Target, a STAS domain-containing protein from Stutzerimonas: MSEVNKRTCVPLEGPLTIYTAADSKAALLPLIQPELELEFDLTLVDEVDCAGLQLLILAGREAKRLGGQLILTHHSPAVIAALELSGLGSVLGNPSANGQLAGEAS
Starting nanobody, with each chain numbered sequentially from its first residue: QVQLQESGGGLVQAGGSLRLSCAASGNTFSIKAMGWYRQAPGKEREFVAAITRGGFRAYADSVKGRFTISRDNAKNTVYLQMNSLKPEDTAVYYCASTGFEYWGQGTQVTVSS

Folding the sequences together gives this model.
């Protein structure tokens, strides 16, 4: 249980790609609030490309700018593969074969 | 300029289901995402769910596994299927669009125990 009263978990579903990134930004950016610990549960994110990863990076930077943070959890195999191919694992947290790594990178 | 019209609210017993609809009209080409917020009396409006034109979805954790958002792009309509309803789901449910610039009038959902 987190001590931060502003912790929110948001399960995500579906594709996070160049074709959906602008629309996904419109859906996700308003969820980022001042001093909020926002968790995106990636279990059901079944397609992702570099544009999708860049959106997650931007969301993380916006959360930090507002004094909070973005936590990514339950990286799906698609997300793990995209992070490995893109080299963005260090920016978004280092994934593991079990998909637990990024959620604990604080 | 977009107008949003909610429907489907009502009174239901705990454990029951309701399906909310939100029809968008006007300049609907500009709509990138649609979703639902809710507000109980004396409480702040809280996020419930959102969906994009391409089917990407986000949910509040309090409703995951119980609520499903879906979209009919041909009708510019989103739906919120609400199952296993609890008294704490009682609220006015508002439809919102495009970074939440446009809001509907709201539809009341009341869940009795």
């Amino acid at each position: 249980m987190s001590e931060v009263n502003k912790r929110t978990c948001v399960p995500l579903e579906g594709p996070l790609t160049i074709y959906t990134a602008a629309d996904s930004k419109a859906a996700l950016l308003p969820l980022i609030q001042p001093e909020l610990e926002l968790e995106f549960d990636l279990t059901l994110v079944d397609e992702v490309d570099c544009a999708g990863l860049q959106l997650l990076i931007l969301a993380g930077r916006e959360a930090k700018r507002l004094g909070g943070q973005l936590i990514l959890t339950h990286h799906s195999p698609a997300v793990i593969a995209a992070l490995e191919l893109s080299g963005l694992g260090s920016v978004l947290g280092n994934p593991s074969a079990n998909g637990q790594l990024a959620g604990e990178a604080s | 300029q977009v107008q949003l019209q909610e429907s489907g609210g009502g009174l239901v017993q705990a454990g029951g289901s309701l399906r909310l609809s939100c029809a968008a009209s006007g300049n609907t080409f500009s709509i990138k995402a649609m979703g639902w917020y809710r507000q109980a009396p004396g409480k702040e409006r809280e996020f419930v769910a959102a969906i994009t034109r391409g089917g990407f979805r986000a949910y509040a954790d309090s409703v995951k596994g119980r609520f499903t958002i879906s979209r009919d792009n041909a009708k510019n309509t989103v739906y919120l299927q609400m199952n296993s309803l609890k008294p704490e789901d009682t609220a006015v449910y508002y439809c919102a669009s495009t970074g939440f610039e446009y809001w509907g009038q709201g539809t009341q959902v009341t869940v009795s125990s």

Every structure, contact and outcome described here comes from a computer model, and none has been measured in an experiment.

## Candidate 1: p.Tyr59Phe

Tyr59 sits in CDR2 of the nanobody, where its backbone hydrogen-bonds with the backbone of the target's Pro11, on a strand. The mutation removes the side chain's hydroxyl and keeps the aromatic ring.

The change is predicted to be beneficial, so Phe59 enters the template. The backbone hydrogen bond stays, and the binder's Lys64 gains a salt bridge with the target's Asp41. The hydroxyl had no modelled partner on the target, so losing it probably costs little.

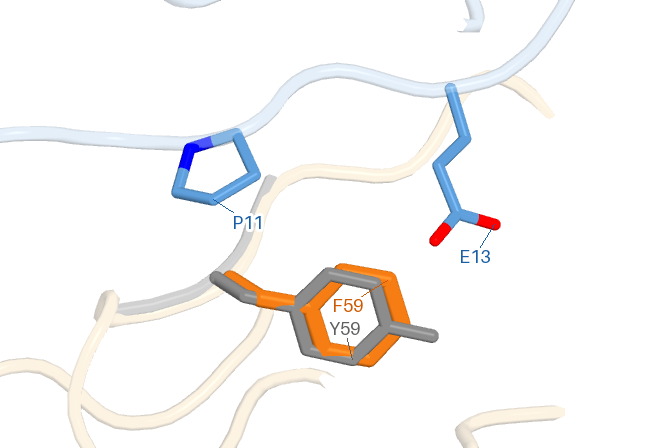
Close-up of p.Tyr59Phe with the target's Pro11 and Glu13; the old side chain is gray, the new one orange and the target residues blue. Throughout, dashed lines are the polar contacts of just the one model drawn; only those that persist from model to model count as bonds in the text.

## Candidate 2: p.Gly99Arg

Gly99 is in CDR3 and has only slight contact with the target's Ala26 and Pro30, both on a helix. Arginine puts a long, positively charged side chain where there was none.

This candidate is predicted to be strongly deleterious, and the template stays as it was. The model no longer places the binder on the target with any confidence, so there are no new contacts to read. A large charged group may simply be hard to fit beside alanine and proline.

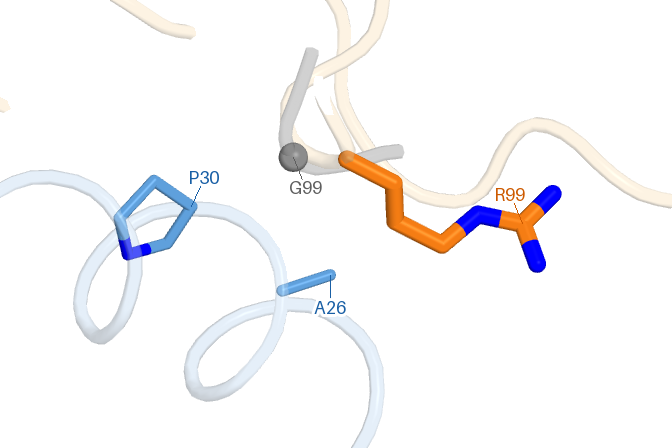
Close-up of p.Gly99Arg with the target's Ala26 and Pro30.

## Candidate 3: p.Arg57Lys

Arg57, in CDR2, lies against the target's Glu13 and shares a backbone-to-backbone hydrogen bond with it. Lysine keeps the positive charge on a slimmer side chain.

The mutation is predicted to be neutral, and the template keeps Arg57. Lys57 retains both the hydrogen bond and the packing, and its side chain adds a salt bridge with Glu13. That opposite charges pair here makes sense, but the extra contact brings no predicted gain on this template.

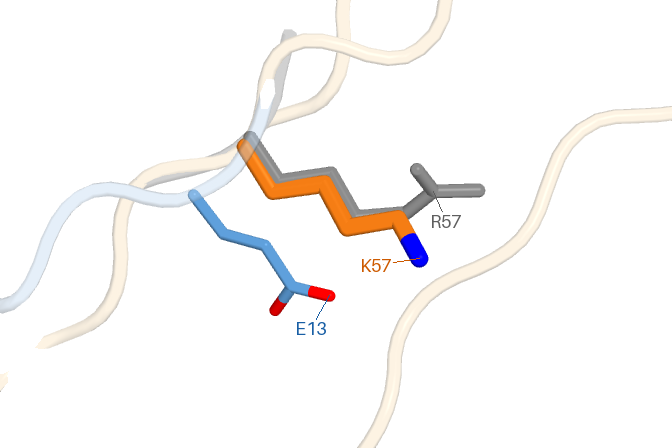
Close-up of p.Arg57Lys with the target's Glu13.

## Candidate 4: p.Phe56Asn

Phe56, in CDR2, touches more of the target than any other binder side chain: it nestles among Leu12, Leu16, Ser24 and Leu28. Asparagine is smaller and polar.

The prediction is strongly deleterious, and Phe56 stays. The model finds no reliable placement for the variant. Three of the four target residues around this position are leucines, so a polar amide is probably a poor substitute for a greasy ring.

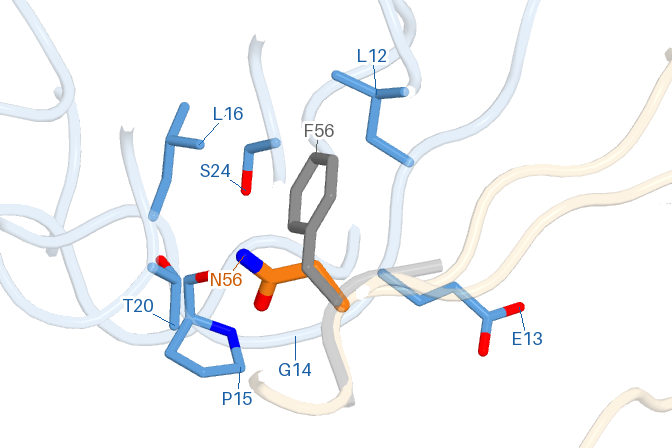
Close-up of p.Phe56Asn, laid onto the earlier design's pose, with the target's Leu12, Glu13, Gly14, Pro15, Leu16, Thr20 and Ser24.

## Candidate 5: p.Ala58Leu

Ala58 sits between two busier CDR2 positions and only grazes the target's Val10, Pro11, Leu12 and Leu28. Leucine offers a larger apolar side chain to the same surroundings.

It is predicted to be neutral, so alanine remains in the template. Leu58 does make fuller contact, reaching Leu12, Ala27 and Leu28. Its apolar character suits these neighbours, yet the added packing doesn't translate into a better prediction, and the contacts don't say why.

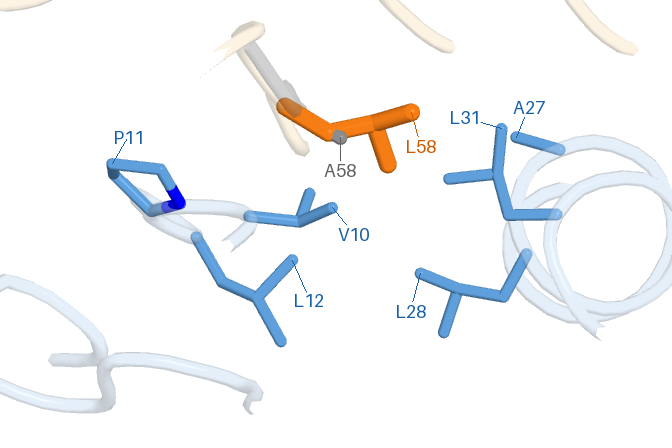
Close-up of p.Ala58Leu with the target's Val10, Pro11, Leu12, Ala27, Leu28 and Leu31.

## Candidate 6: p.Gly99Glu

Here CDR3 position 99 changes again, from the same template glycine that lightly meets the target's Ala26 and Pro30. This time the new side chain is negatively charged.

The mutation is predicted to be beneficial, and Glu99 joins the template. Glu99 rests against Ala26, while the neighbouring Thr98 of the binder now hydrogen-bonds through its side chain to Ala26's backbone. Since arginine fares so differently here, the sign of the charge or the side chain's size may matter, but the contacts show no charged partner that would settle it.

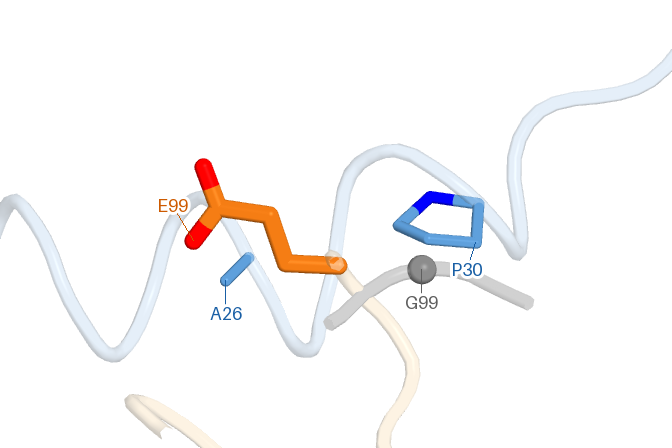
Close-up of p.Gly99Glu with the target's Ala26 and Pro30.

## Candidate 7: p.Phe56Val

The template's Phe56 still fills the space between the target's Leu12, Leu16, Ser24 and Leu28. Valine is also apolar, but it is much smaller and has no ring.

This is predicted to be strongly deleterious, and the template is unchanged. Again the model cannot settle the binder on the target. Valine shares phenylalanine's apolar character, so that property alone seems insufficient; the likely shortfall is size, aromaticity or both.

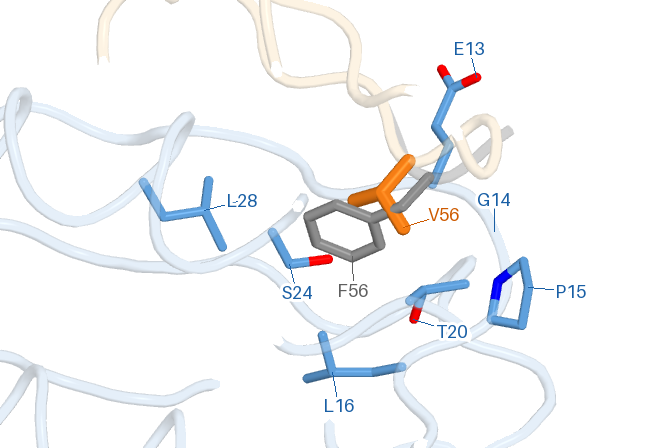
Close-up of p.Phe56Val with the target's Glu13, Gly14, Pro15, Leu16, Thr20, Ser24 and Leu28.

## Candidate 8: p.Arg57Lys

This mutation returns on a template that now carries Glu99. Arg57 still packs against the target's Glu13 and shares the backbone hydrogen bond with it.

The outcome is again predicted to be neutral, and Arg57 stays. Lys57 keeps the existing contacts and forms the same salt bridge with Glu13. Both residues are positively charged, which probably explains why one can stand in for the other.

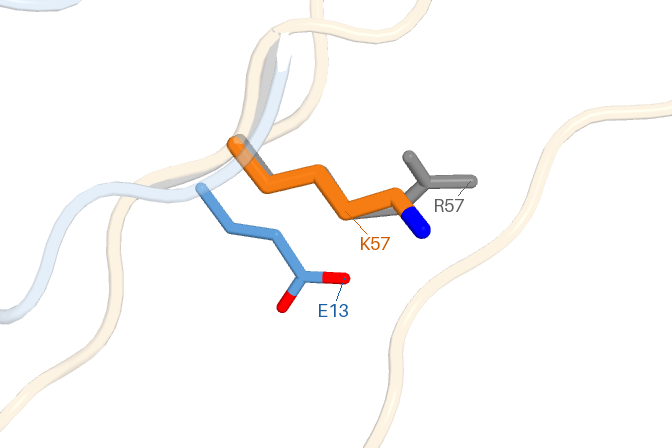
Close-up of p.Arg57Lys with the target's Glu13.

## Candidate 9: p.Ala58Asp

Ala58 has light contact with the target's Val10, Pro11, Leu12 and Leu28. Aspartate is only modestly larger, but it brings a negative charge.

The model calls this one strongly deleterious, so the template keeps Ala58. No trustworthy placement on the target survives. The neighbours are all apolar and offer nothing to pair with a charge, which is the likely problem; leucine, larger but apolar, is tolerated at the same position.

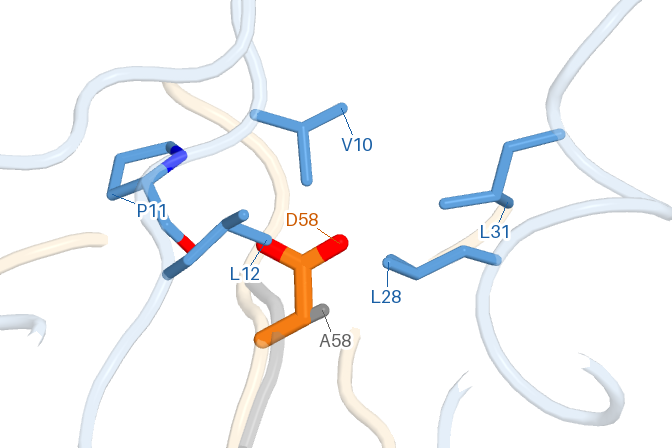
Close-up of p.Ala58Asp, laid onto the earlier design's pose, with the target's Val10, Pro11, Leu12, Leu28 and Leu31.

## Candidate 10: p.Arg53Tyr

Arg53, in CDR2, forms a salt bridge with Asp23 on a helix of the target. Tyrosine replaces the positive charge with a neutral aromatic ring.

The mutation is predicted to be deleterious, and Arg53 is retained. Tyr53 has only marginal contact with Asp23, and the hydrogen bond from the binder's Thr98 to Ala26's backbone disappears as well. Tyrosine cannot answer Asp23's negative charge, which may account for part of the loss.

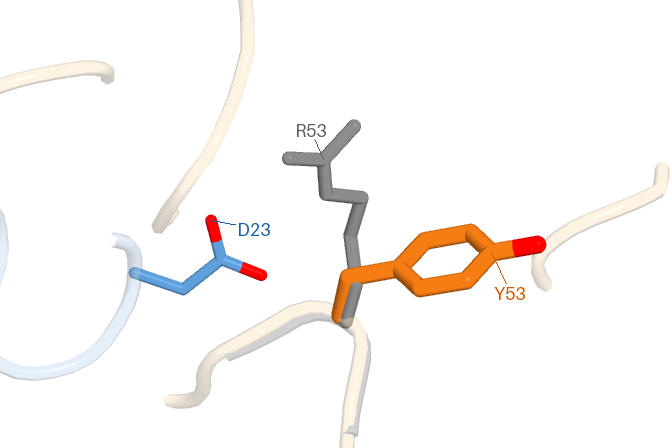
Close-up of p.Arg53Tyr with the target's Asp23.

## Candidate 11: p.Thr98Tyr

Thr98 is the CDR3 residue whose side chain hydrogen-bonds to the backbone of the target's Ala26. Tyrosine also carries a hydroxyl, but on a far larger aromatic side chain.

This candidate is predicted to be deleterious, leaving Thr98 in place. Tyr98 lies against Ala26 but no longer makes the hydrogen bond. Its bulk probably prevents it from reproducing the small threonine's contact.

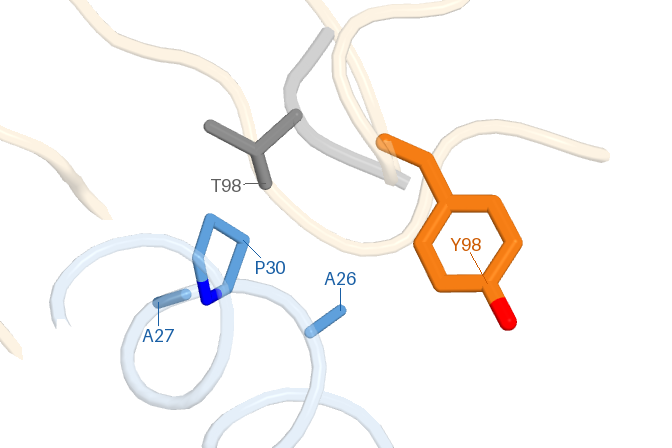
Close-up of p.Thr98Tyr with the target's Ala26, Ala27 and Pro30.

## Candidate 12: p.Thr52Ile

Thr52, in CDR2, packs against the target's Asp23. Isoleucine drops the hydroxyl and adds apolar bulk.

It is predicted to be beneficial, and Ile52 becomes part of the template. The new side chain reaches Thr20 and Ser24 as well as Asp23. In exchange, the model loses both Arg53's salt bridge with Asp23 and Thr98's hydrogen bond to Ala26. The broader packing of a larger side chain may outweigh those losses.

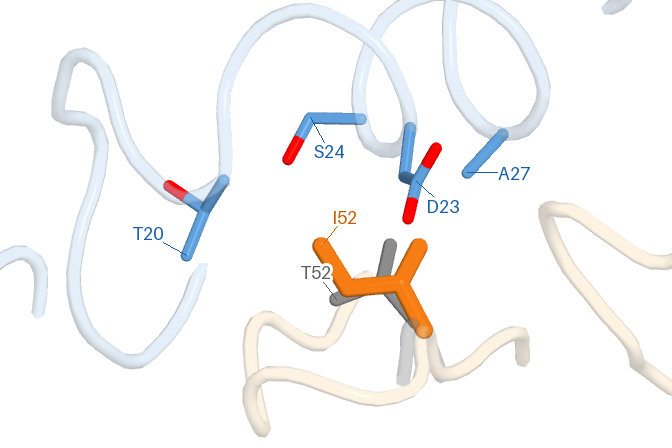
Close-up of p.Thr52Ile with the target's Thr20, Asp23, Ser24 and Ala27.

## Candidate 13: p.Arg57Lys

The same exchange is made once more, now alongside Ile52. Arg57 has its familiar backbone hydrogen bond and packing with the target's Glu13.

On this template the mutation is predicted to be beneficial, and Lys57 is carried forward. The contacts at the position match those seen before: hydrogen bond, packing and a salt bridge with Glu13. The pairing of charges is favorable chemistry, but it doesn't explain why the benefit appears only on this template.

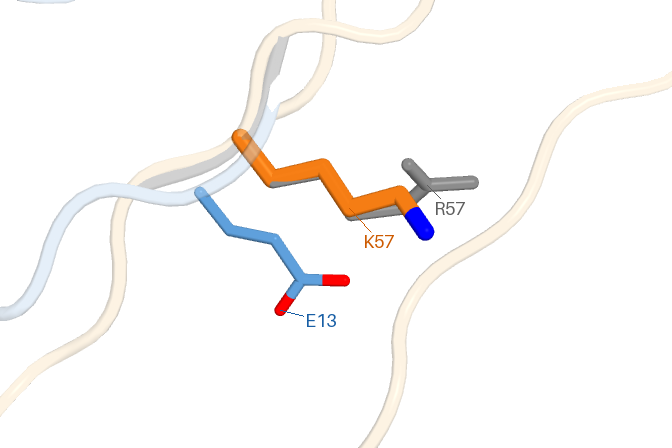
Close-up of p.Arg57Lys with the target's Glu13.

## Candidate 14: p.Phe56Lys

Phe56 remains packed among the target's Leu12, Leu16, Ser24 and Leu28. Lysine is long and flexible, with a positive charge at its tip.

The prediction is strongly deleterious, and the template holds. The model loses its confident placement of the binder. Lysine has length but no ring, and its charge is likely to be unwelcome among leucines.

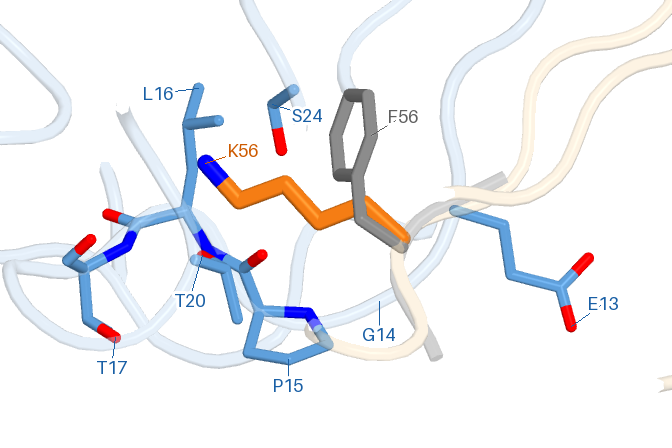
Close-up of p.Phe56Lys, laid onto the earlier design's pose, with the target's Glu13, Gly14, Pro15, Leu16, Thr17, Thr20 and Ser24.

## Candidate 15: p.Phe100Gly

Phe100, in CDR3, packs against Pro30 on a target helix. Glycine removes the entire side chain.

The mutation is predicted to be beneficial, and Gly100 enters the template. Gly100 has no lasting contact with the target, so the improvement comes despite a lost one. The contacts don't explain it; the aromatic ring may simply have been a poor fit there.

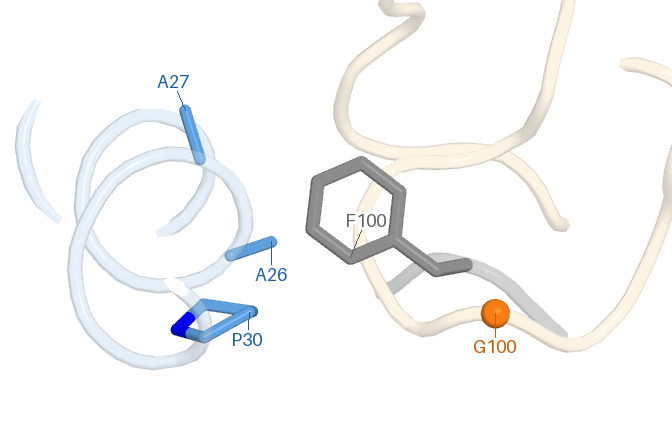
Close-up of p.Phe100Gly with the target's Ala26, Ala27 and Pro30.

## Candidate 16: p.Ala33Val

Ala33, in CDR1, packs against two small residues on a target helix, Ala26 and Ala27. Valine is only slightly larger and equally apolar.

Even so, it is predicted to be strongly deleterious, and Ala33 stays. Val33 still touches both alanines, but two CDR3 contacts with Ala26 vanish: Thr98's hydrogen bond and Glu99's packing. The added bulk probably disturbs a close fit.

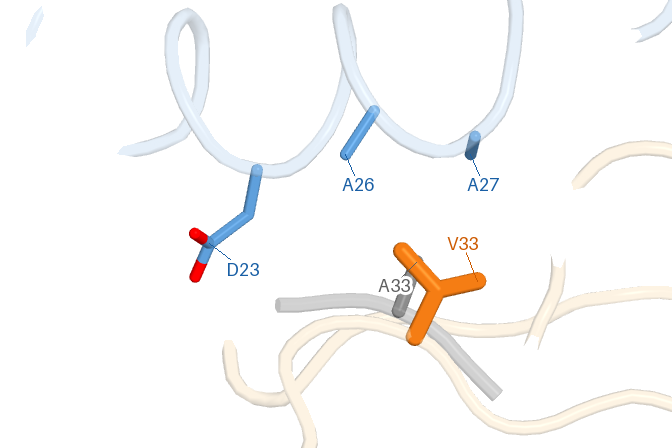
Close-up of p.Ala33Val with the target's Asp23, Ala26 and Ala27.

## Candidate 17: p.Phe56Gln

Phe56 again gives up its place beside the target's Leu12, Leu16, Ser24 and Leu28. Glutamine is longer than asparagine but carries the same polar amide.

This too is predicted to be strongly deleterious, so Phe56 remains. The model has no dependable pose to offer. The extra length doesn't rescue the amide, consistent with a site that favors an apolar ring.

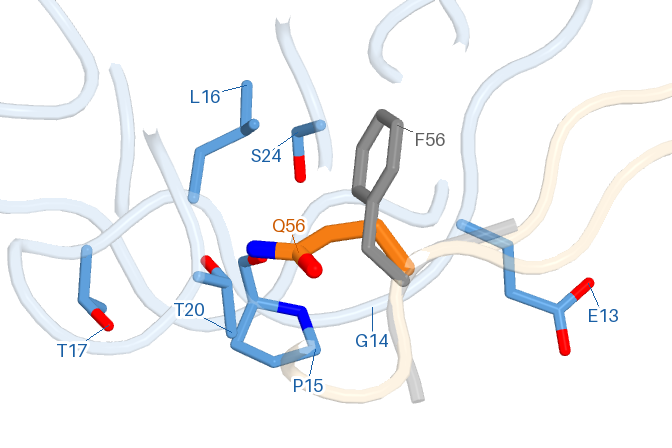
Close-up of p.Phe56Gln, laid onto the earlier design's pose, with the target's Glu13, Gly14, Pro15, Leu16, Thr17, Thr20 and Ser24.

## Candidate 18: p.Phe56Pro

Proline takes the place of Phe56 and its contacts with the target's Leu12, Leu16, Ser24 and Leu28. It is apolar, but compact and rigid.

The candidate is predicted to be strongly deleterious, and the template is kept. The binder's placement becomes uncertain once more. Proline is much smaller than phenylalanine and lacks its aromatic ring, so it probably leaves the space poorly filled.

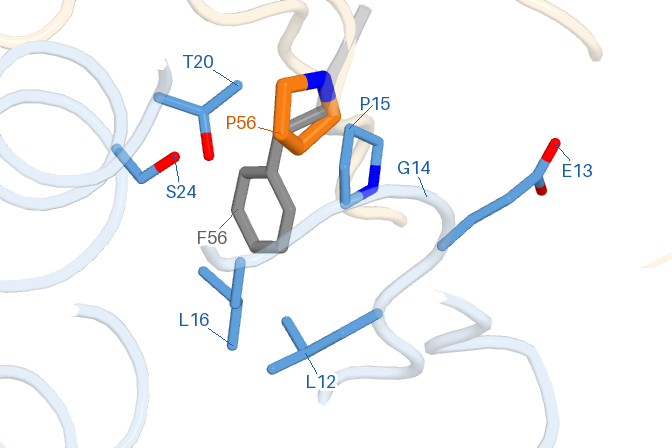
Close-up of p.Phe56Pro, laid onto the earlier design's pose, with the target's Leu12, Glu13, Gly14, Pro15, Leu16, Thr20 and Ser24.

## The final design

The best design overall is the template set by candidate 15, carrying p.Thr52Ile + p.Arg57Lys + p.Tyr59Phe + p.Gly99Glu + p.Phe100Gly. It is predicted to be far better than the starting nanobody, with a confidently modelled interface.

Final nanobody: QVQLQESGGGLVQAGGSLRLSCAASGNTFSIKAMGWYRQAPGKEREFVAAIIRGGFKAFADSVKGRFTISRDNAKNTVYLQMNSLKPEDTAVYYCASTEGEYWGQGTQVTVSS

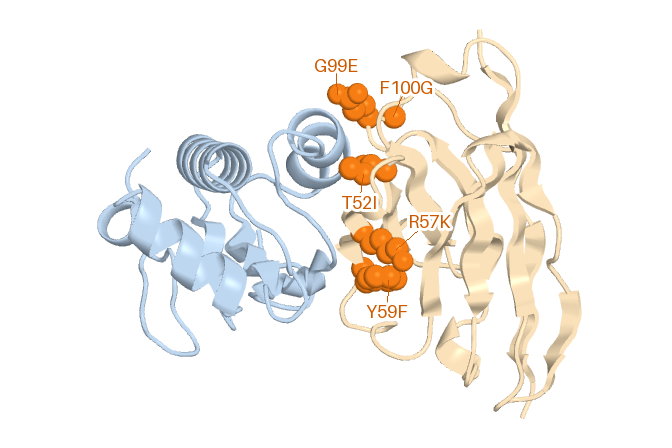
The whole final complex, with the target in pale blue, the binder in pale orange and the side chains that differ from the start as orange spheres.

## What this target wants from a binder

The predictions favor a large aromatic side chain at position 56, facing the target's Leu12, Leu16, Ser24 and Leu28. Polar, charged and smaller apolar replacements all fail there, though no other aromatic residue is tried. Next to it, position 58 accepts alanine or leucine but not aspartate, so charge is best avoided there.

Along the target's strand, a positive charge at position 57 suits Glu13. Lysine is at least as good as arginine, with a benefit that depends on the template. Phenylalanine is preferred to tyrosine at 59, where the backbone holds Pro11. Asp61 also makes a backbone hydrogen bond, with Cys9, but is never varied.

Against the helix, small side chains matter near Ala26 and Ala27: alanine at 33 rather than valine, and threonine at 98 rather than tyrosine. Glutamate is favored at 99 and arginine is not, while glycine is better than phenylalanine at 100, for reasons the contacts leave open. Isoleucine at 52 is preferred to threonine. Arginine is favored over tyrosine at 53, but its salt bridge with Asp23 seems dispensable, since it is lost when Ile52 brings its predicted gain.